The target was a heme-binding protein from Rhizobium.

Target sequence: MSKTSIVREAFAISLETATRLVSAAIASEERQSIPMSVVVVDAAGQLVHASRMDGATLLSYEVAQRKAWTAAMTGFDTDGVRHFIESDAGSLRSMPHLPGFSVVSGGLPIIVDKRCVGAIGVSGGPAPIDLAVAKVALESL

Starting antibody Fv, numbered sequentially along each chain: VH: EVQLVESGGGLVQPGGSLRLSCAASGFTLSNLNIHWVRQAPGKGLEWVAYIRLYEKSGDYADSVKGRFTISADTSKNTAYLQMNSLRAEDTAVYYCSREALYYSPFWFFAYWGQGTLVTVSS VL: DIQMTQSPSSLSASVGDRVTITCRASQAINNDLAWYQQKPGKAPKLLIYAASSLESGVPSRFSGSGSGTDFTLTISSLQPEDFATYYCQSDSSGITFGQGTKVEIK

The predicted pose of the binder on its target:
């Protein structure tokens, strides 16, 4: 109680796990052979590992990054963030202007023991397929 | 594919002991928590215990605290529930379960074993 | 600790009916609520997480709504395979299940 540590411990997703997530997303049947971008960031929203498949649009990489960033910064999936800001006028008007923000479906936080250690973002197909790919990648862990 | 298989249930007298096993496959226990949930015949679901493998710690429902001990052997990818001082009210199907998903901050249970029956009867 | 109270305790319905089951938390839990389906002799199956999110592979006739203290599971058109017992669950103040709602064939 009387001691205050100058530092605190934090956990971040490993490169090995991020690489496995991206590979699982690309290999997934849920992708339906649609070329996609898959991005994994750490809990601070910084890139850990990503792939842009041949044939995926350049926009898909930018959007996947934003989905991952938003999920990491909020600790919630991008669908959940969208629902929240739609219910709060100040948030709806302000949050989309944050650099790197996206509430398009397909961003998921990576939660271990109730702590966000990173996030995954998938883009390139219809939003429900992007989300399904992100989910199956995390389920492979 | 994620799978959980319980074993070790059976008939035991009050005051007795039993150890349940939960063998996991398709994921590594060291990254996730394993929970035990029980269901008495004709009754609802009751959470029993969990083990937090990274921190090597766990917690228990008040009804079993001091009598049950949860542990794990990560080399065998198996969690255990040691049940001591068993009582008639501990009679139930015991499920092991993995917390829902890596993308939920809440503990919801996406994966369940098929359960193992423990009967505590004279 | 939070108490989770389901209503009704049981109901009878016909194939094609719209079925509504409610779950009430004794204090606010925001969206920290899941719904499970359990058939006799089987383990529970997760249907809805975070109050309204549909789990993978769950038919779209299932939906969840509510926030705070009052939550609803809706089956828009009951199918023969939906006759089961349904449970709500939260981890907000410990892991707590509702007492269950049995949906039976009329």
């Amino acid at each position: 109680m009387s001691k205050t540590s100058i530092v605190r411990e934090a956990f971040a997703i490993s490169l090995e796990t991020a690489t496995r997530l991206v590979s699982a997303a690309i290999a997934s049947e849920e992708r339906q052979s649609i070329p996609m971008s898959v991005v994994v960031v750490d809990a601070a929203g910084q890139l850990v590992h990503a792939s842009r498949m041949d044939g995926a649009t350049l926009l898909s990489y930018e959007v996947a990054q934003r989905k991952a960033w938003t999920a990491a910064m909020t600790g919630f999936d991008t669908d959940g963030v969208r629902h929240f800001i739609e219910s709060d006028a100040g948030s709806l008007r302000s949050m989309p202007h944050l650099p790197g923000f996206s509430v398009v479906s397909g961003g998921l936080p990576i939660i271990v023991d109730k702590r966000c250690v990173g996030a995954i973002g998938v883009s390139g197909g219809p939003a429900p397929i992007d989300l399904a790919v992100a989910k199956v990648a995390l389920e492979s862990l | 594919e994620v799978q959980l298989v319980e074993s070790g249930g059976g008939l035991v007298q009050p005051g007795g002991s039993l150890r349940l096993s939960c063998a996991a496959s398709g994921f590594t226990l060291s990254n996730l928590n394993i929970h035990w949930v029980r269901q008495a015949p004709g009754k609802g679901l009751e959470w029993v215990a969990y083990i937090r493998l990274y921190e090597k710690s766990g917690d228990y429902a008040d009804s079993v605290k001091g009598r049950f001990t949860i542990s794990a052997d990560t080399s065998k990818n198996t969690a255990y529930l040691q049940m001591n001082s068993l009582r008639a009210e501990d009679t139930a199907v015991y499920y092991c379960s993995r917390e829902a998903l890596y993308y939920s901050p809440f503990w919801f249970f996406a994966y369940w074993g098929q359960g193992t029956l423990v009967t505590v009867s004279s | 600790d939070i108490q989770m109270t389901q209503s009704p305790s049981s109901l009878s319905a016909s194939v094609g009916d719209r079925v509504t089951i409610t779950c009430r938390a004794s204090q606010a839990i925001n969206n920290d609520l899941a719904w499970y389906q359990q058939k006799p002799g089987k383990a529970p199956k997760l249907l809805i997480y975070a109050a309204s999110s549909l789990e993978s592979g769950v038919p779209s006739r299932f939906s969840g709504s509510g926030s705070g203290t009052d939550f609803t599971l809706t089956i828009s058109s009951l199918q023969p395979e939906d006759f089961a017992t349904y449970y709500c669950q939260s981890d907000s103040s410990g892991i707590t299940f509702g007492q269950g709602t049995k949906v039976e064939i009329k």

All structures and effects described here came from comparing computer predictions, and none was measured.

The first mutant carried heavy-chain N33R, in CDR-H1, and was predicted to impair binding severely. Asn33 had formed a hydrogen bond with the target's Asp113. Arginine might seem a natural partner for an aspartate, but the mutant could not be placed reliably on the target. Heavy-chain Arg52 already made a salt bridge to Asp113, and the target's Lys114 lay next door, so another long, positive side chain may have been crowded or repelled. The starting design remained the template, the best design so far and the basis for the next change.

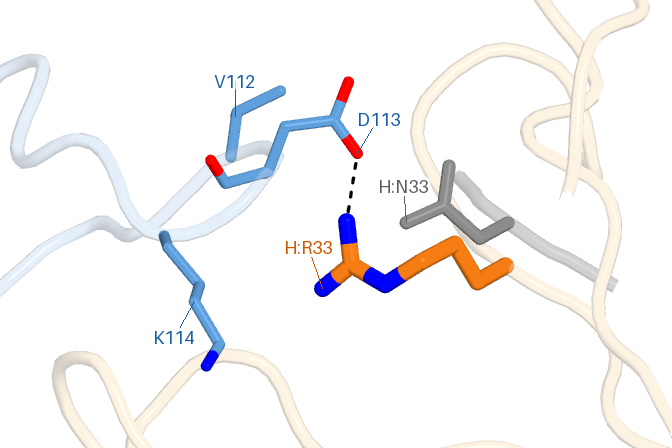
Heavy-chain N33R beside the target's Val112, Asp113 and Lys114, with the old side chain in gray, the new one in orange and target residues in blue. Only one of the repeated predictions is pictured each time, with dashes for its possible hydrogen bonds; only those that persist from model to model count as bonds in the text.

Heavy-chain Y102I, in CDR-H3, brought a large predicted loss. Tyr102 had rested against Leu138 on a target helix, whereas the isoleucine mutant had no dependable docked position. Isoleucine is hydrophobic too, but it is shorter, branches close to the backbone and has no hydroxyl. Hydrophobicity alone was apparently not enough here.

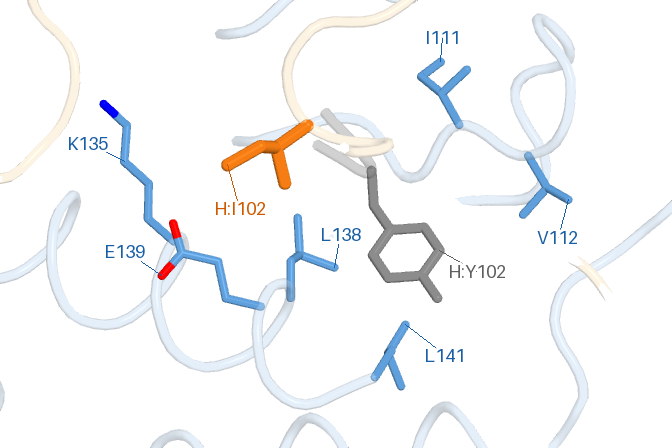
Heavy-chain Y102I overlaid on the template's pose, with the target's Ile111, Val112, Lys135, Leu138, Glu139 and Leu141.

One residue along, heavy-chain Y103L was predicted to impair binding. Tyr103 had only grazed the target's Glu139, yet with leucine the placement of the antibody became uncertain. So faint a contact did not explain the result, though the ring may have helped to shape the loop.

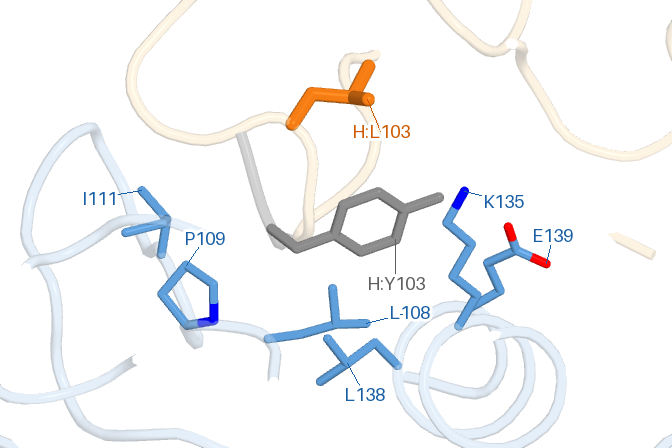
Heavy-chain Y103L overlaid on the template's pose, with the target's Leu108, Pro109, Ile111, Lys135, Leu138 and Glu139.

Light-chain S56E, in CDR-L2, gave a predicted loss. Ser56 had sat just within reach of the target's Lys135 and Glu139, and the mutant yielded no trustworthy complex. A glutamate could in principle pair with the lysine. However, light-chain Glu55 was already close to Glu139, and more negative charge probably added to the repulsion.

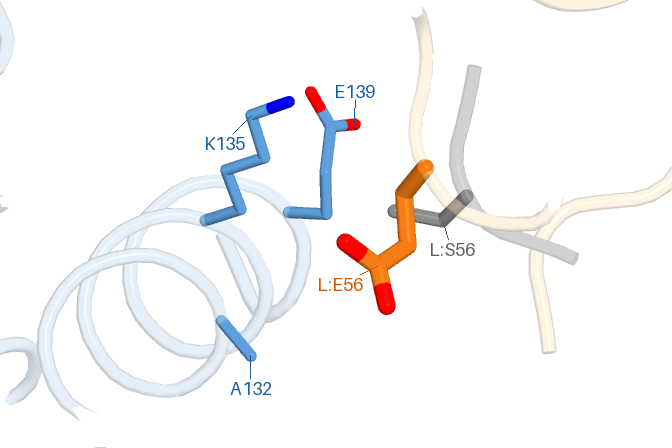
Light-chain S56E near the target's Ala132, Lys135 and Glu139.

With light-chain D91I, in CDR-L3, the predicted loss was large. Asp91 had made a salt bridge with Lys114 in a target loop. Isoleucine cannot balance that positive charge, and the mutant's position on the target was left unresolved, which suggested that the charge pair helped to anchor the antibody.

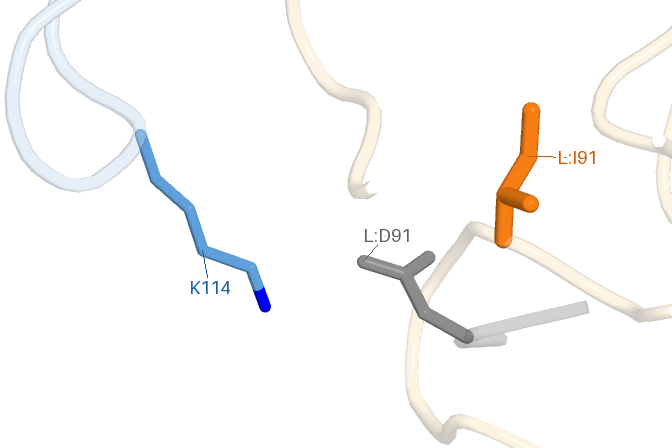
Light-chain D91I opposite the target's Lys114.

Light-chain S56L was predicted to improve binding. Where serine had merely brushed Lys135 and Glu139, leucine settled against Ala132, Lys135 and Val136 on the target helix. The backbone of light-chain Leu54 also gained a hydrogen bond to Lys135. Alanine, valine and the carbon stem of a lysine together offer a small nonpolar patch, which leucine could plausibly cover without bringing in charge as glutamate had. This mutant became the template.

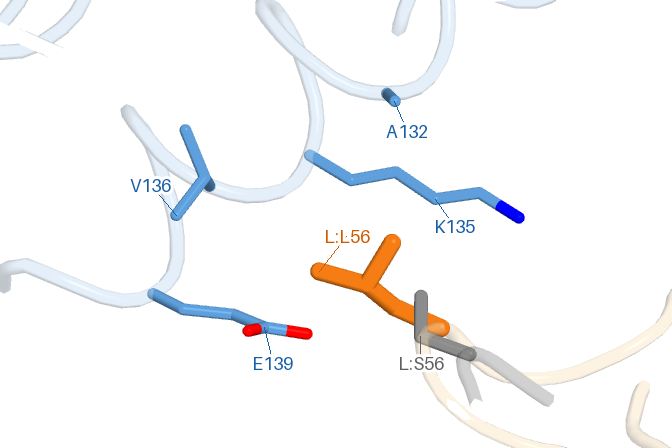
Light-chain S56L with the target's Ala132, Lys135, Val136 and Glu139.

Heavy-chain R98E, at the base of CDR-H3, was predicted to impair binding greatly. Arg98 had donated a hydrogen bond to the backbone of Leu141, the last residue of the target sequence. Glutamate is shorter, opposite in charge and unable to donate that bond. No convincing complex emerged, and the change was dropped.

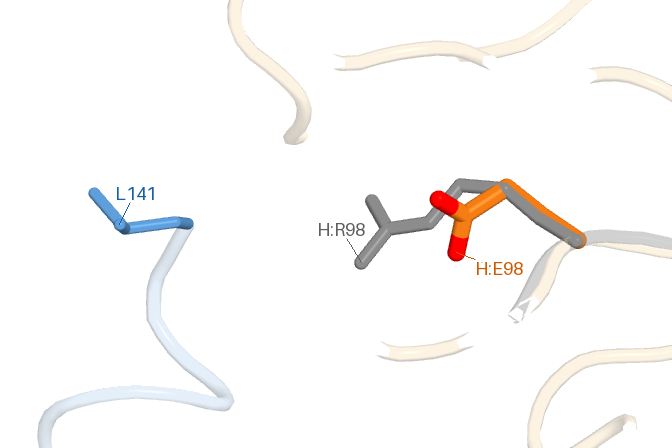
Heavy-chain R98E overlaid on the template's pose, near the target's Leu141.

A predicted gain came from heavy-chain Y54L, in CDR-H2. Tyr54 had leaned on the target's Phe11, and leucine kept that contact while also meeting Asp113. An aromatic partner was evidently not required for Phe11, and the more compact side chain may have fitted more easily between the two target residues. The new template carried this change along with light-chain S56L.

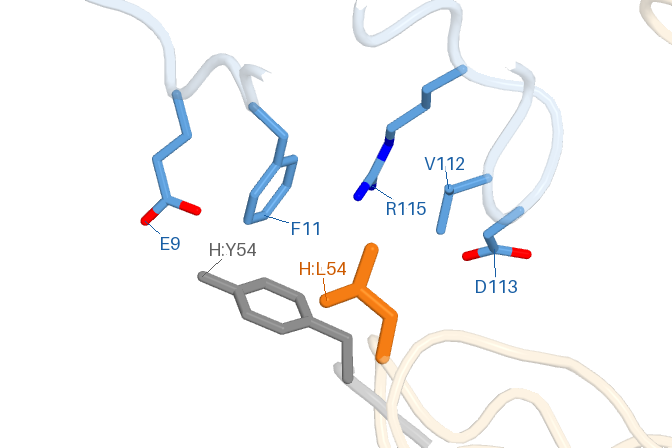
Heavy-chain Y54L among the target's Glu9, Phe11, Val112, Asp113 and Arg115.

For heavy-chain Y102D, the outcome was a large predicted loss. In the current template, Tyr102 lay against the target's Leu108, Lys135 and Leu138 and hydrogen-bonded to Glu139. Aspartate made only glancing contact with Pro109, Ile111 and Leu138. Heavy-chain Tyr103 picked up a contact with Lys135, but the loop lost its hold further along: heavy-chain Ser104 let go of the target's Gly75 and Ile111, and heavy-chain Pro105 left Phe76. Taken with the isoleucine mutant, this suggested that the site favored a broad ring with a polar tip.

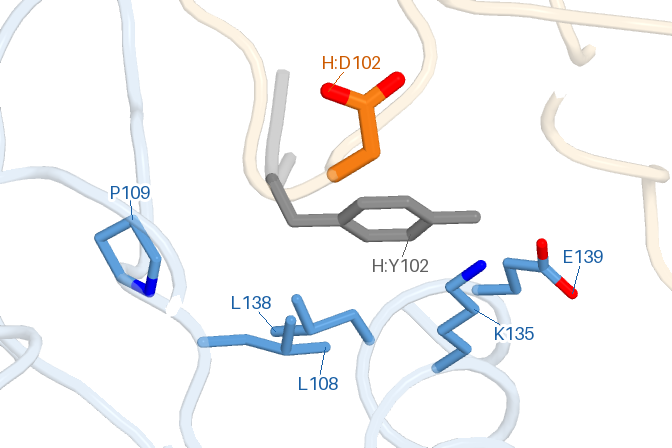
Heavy-chain Y102D with the target's Leu108, Pro109, Lys135, Leu138 and Glu139.

Light-chain L56F was predicted to impair binding. Leucine had nestled against the target's Ala132 and Lys135, whereas phenylalanine touched Glu30 instead. Contacts shifted in CDR-H3 as well. Heavy-chain Tyr102 took over from Leu101 both a backbone hydrogen bond to the target's Ile111 and a contact with Leu141. Heavy-chain Tyr103 met Leu108, and Arg98 lost its bond to Leu141. The ring was probably too bulky for the patch that suited leucine, so the template kept Leu56.

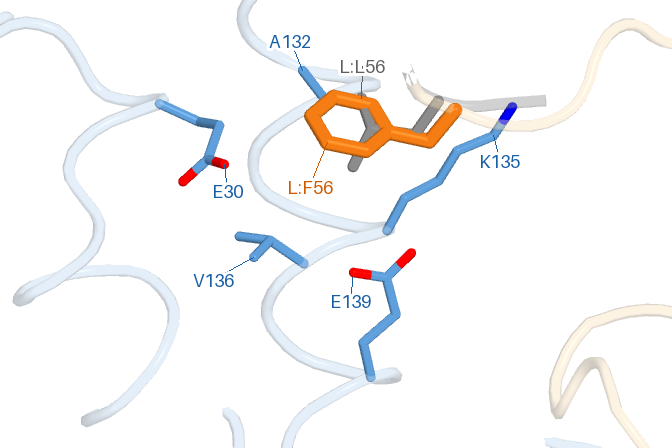
Light-chain L56F with the target's Glu30, Ala132, Lys135, Val136 and Glu139.

Heavy-chain S104G, in CDR-H3, produced a predicted gain. Ser104 had hydrogen-bonded to the backbone of the target's Gly75 and pressed against Ile111, while glycine only skimmed both. The direct contacts therefore did not account for the result. Glycine can adopt backbone angles that are awkward for other residues, so it may have relieved strain in the turn just before heavy-chain Pro105. The change joined the two leucines in the template.

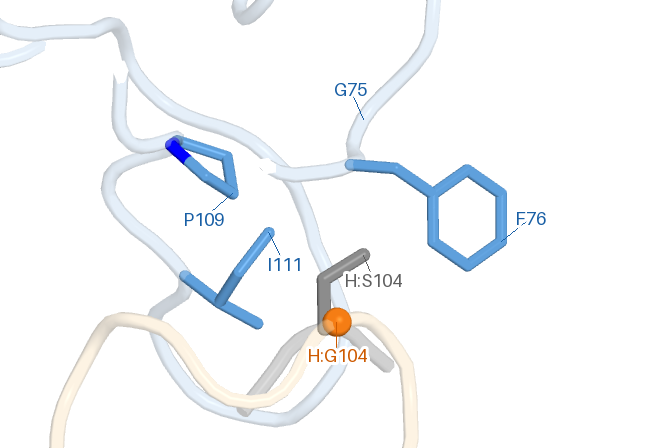
Heavy-chain S104G beside the target's Gly75, Phe76, Pro109 and Ile111.

Heavy-chain Y111F, at the end of CDR-H3, left predicted binding essentially unchanged. Tyrosine had made only light contact with the target's Glu139, and phenylalanine sat against it more fully. Heavy-chain Phe27 also reached the target's Leu141, and light-chain Tyr49 formed a hydrogen bond with Asp77. The hydroxyl seemed dispensable, but the added contacts brought no clear benefit and the template kept its tyrosine.

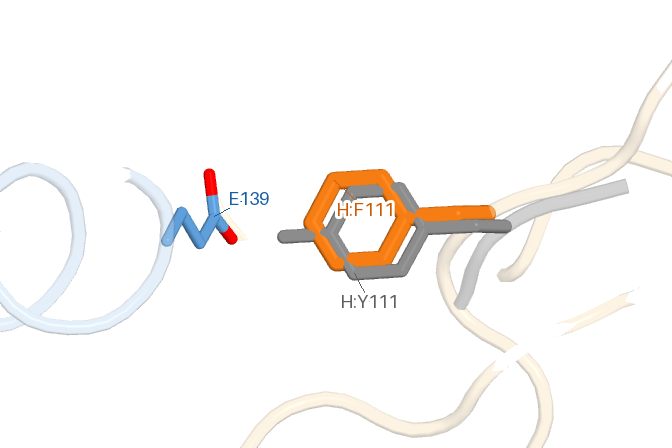
Heavy-chain Y111F next to the target's Glu139.

Heavy-chain R98K resulted in a predicted loss. Arginine's hydrogen bond to the backbone of Leu141 disappeared, and lysine found no lasting contact with the target. Light-chain Tyr49 bonded to the target's Asp77 here too, without making up the difference. Since both glutamate and lysine fell short, the position probably depended on arginine's reach and hydrogen-bonding geometry, beyond its positive charge.

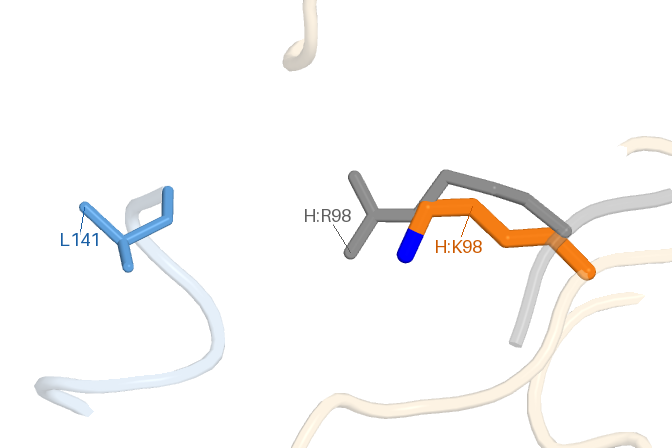
Heavy-chain R98K near the target's Leu141.

Light-chain N31G, in CDR-L1, was predicted to impair binding. Asn31 had sat at the edge of the target's Phe76, and glycine made no consistent contact. Losing so little explained the outcome poorly, although glycine may have loosened a loop that benefited from being held in shape. The template stayed as it was.

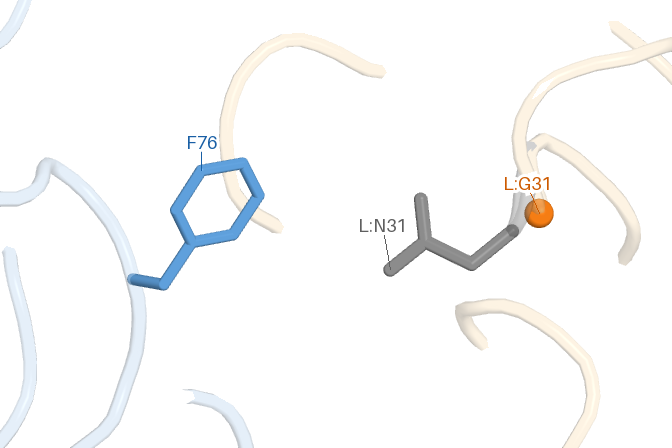
Light-chain N31G near the target's Phe76.

The best design overall combined light-chain S56L with heavy-chain Y54L/S104G. It showed a large predicted gain over the starting antibody, and its interface was modelled with confidence.

Final design: VH: EVQLVESGGGLVQPGGSLRLSCAASGFTLSNLNIHWVRQAPGKGLEWVAYIRLLEKSGDYADSVKGRFTISADTSKNTAYLQMNSLRAEDTAVYYCSREALYYGPFWFFAYWGQGTLVTVSS VL: DIQMTQSPSSLSASVGDRVTITCRASQAINNDLAWYQQKPGKAPKLLIYAASSLELGVPSRFSGSGSGTDFTLTISSLQPEDFATYYCQSDSSGITFGQGTKVEIK

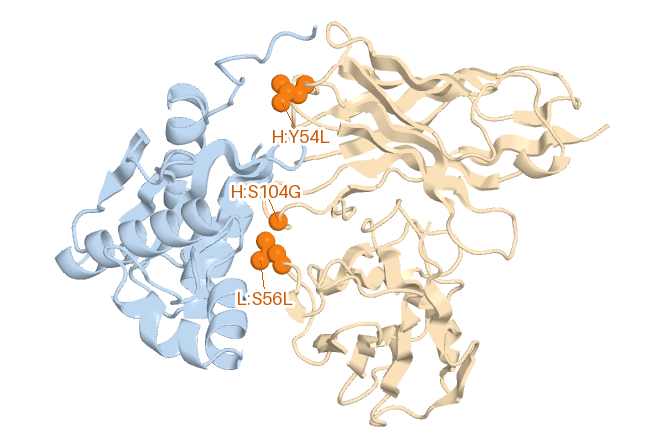
The whole final complex, with the target in pale blue, the antibody in pale orange and the side chains that differ from the start as orange spheres.

Against this target, the predictions favored complementary polar partners for the loop containing Asp113 and Lys114. Heavy-chain Asn33 and Arg52 held Asp113, while light-chain Asp91 and heavy-chain Trp107 met Lys114, and heavy-chain Glu55 paired with the neighboring Arg115. CDR-H3 carried much of the remaining interface. It called for arginine at heavy-chain 98 to reach the backbone of Leu141, and tyrosine at 102 to cover Leu108, Lys135 and Leu138 while bonding to Glu139. In the same loop, Leu101 made a backbone hydrogen bond with the target's Ile111, and Pro105 and Phe106 rested on Phe76, although none of these was varied.

The predicted gains came from modest, uncharged residues: leucine at light-chain 56 against Ala132 and Lys135, leucine at heavy-chain 54 against Phe11, and glycine at heavy-chain 104. The predictions argued against arginine at heavy-chain 33, glutamate or phenylalanine at light-chain 56, and giving up heavy-chain Arg98, heavy-chain Tyr102 or light-chain Asp91. They also favored keeping heavy-chain Tyr103 and light-chain Asn31, which mattered more than their faint contacts suggested.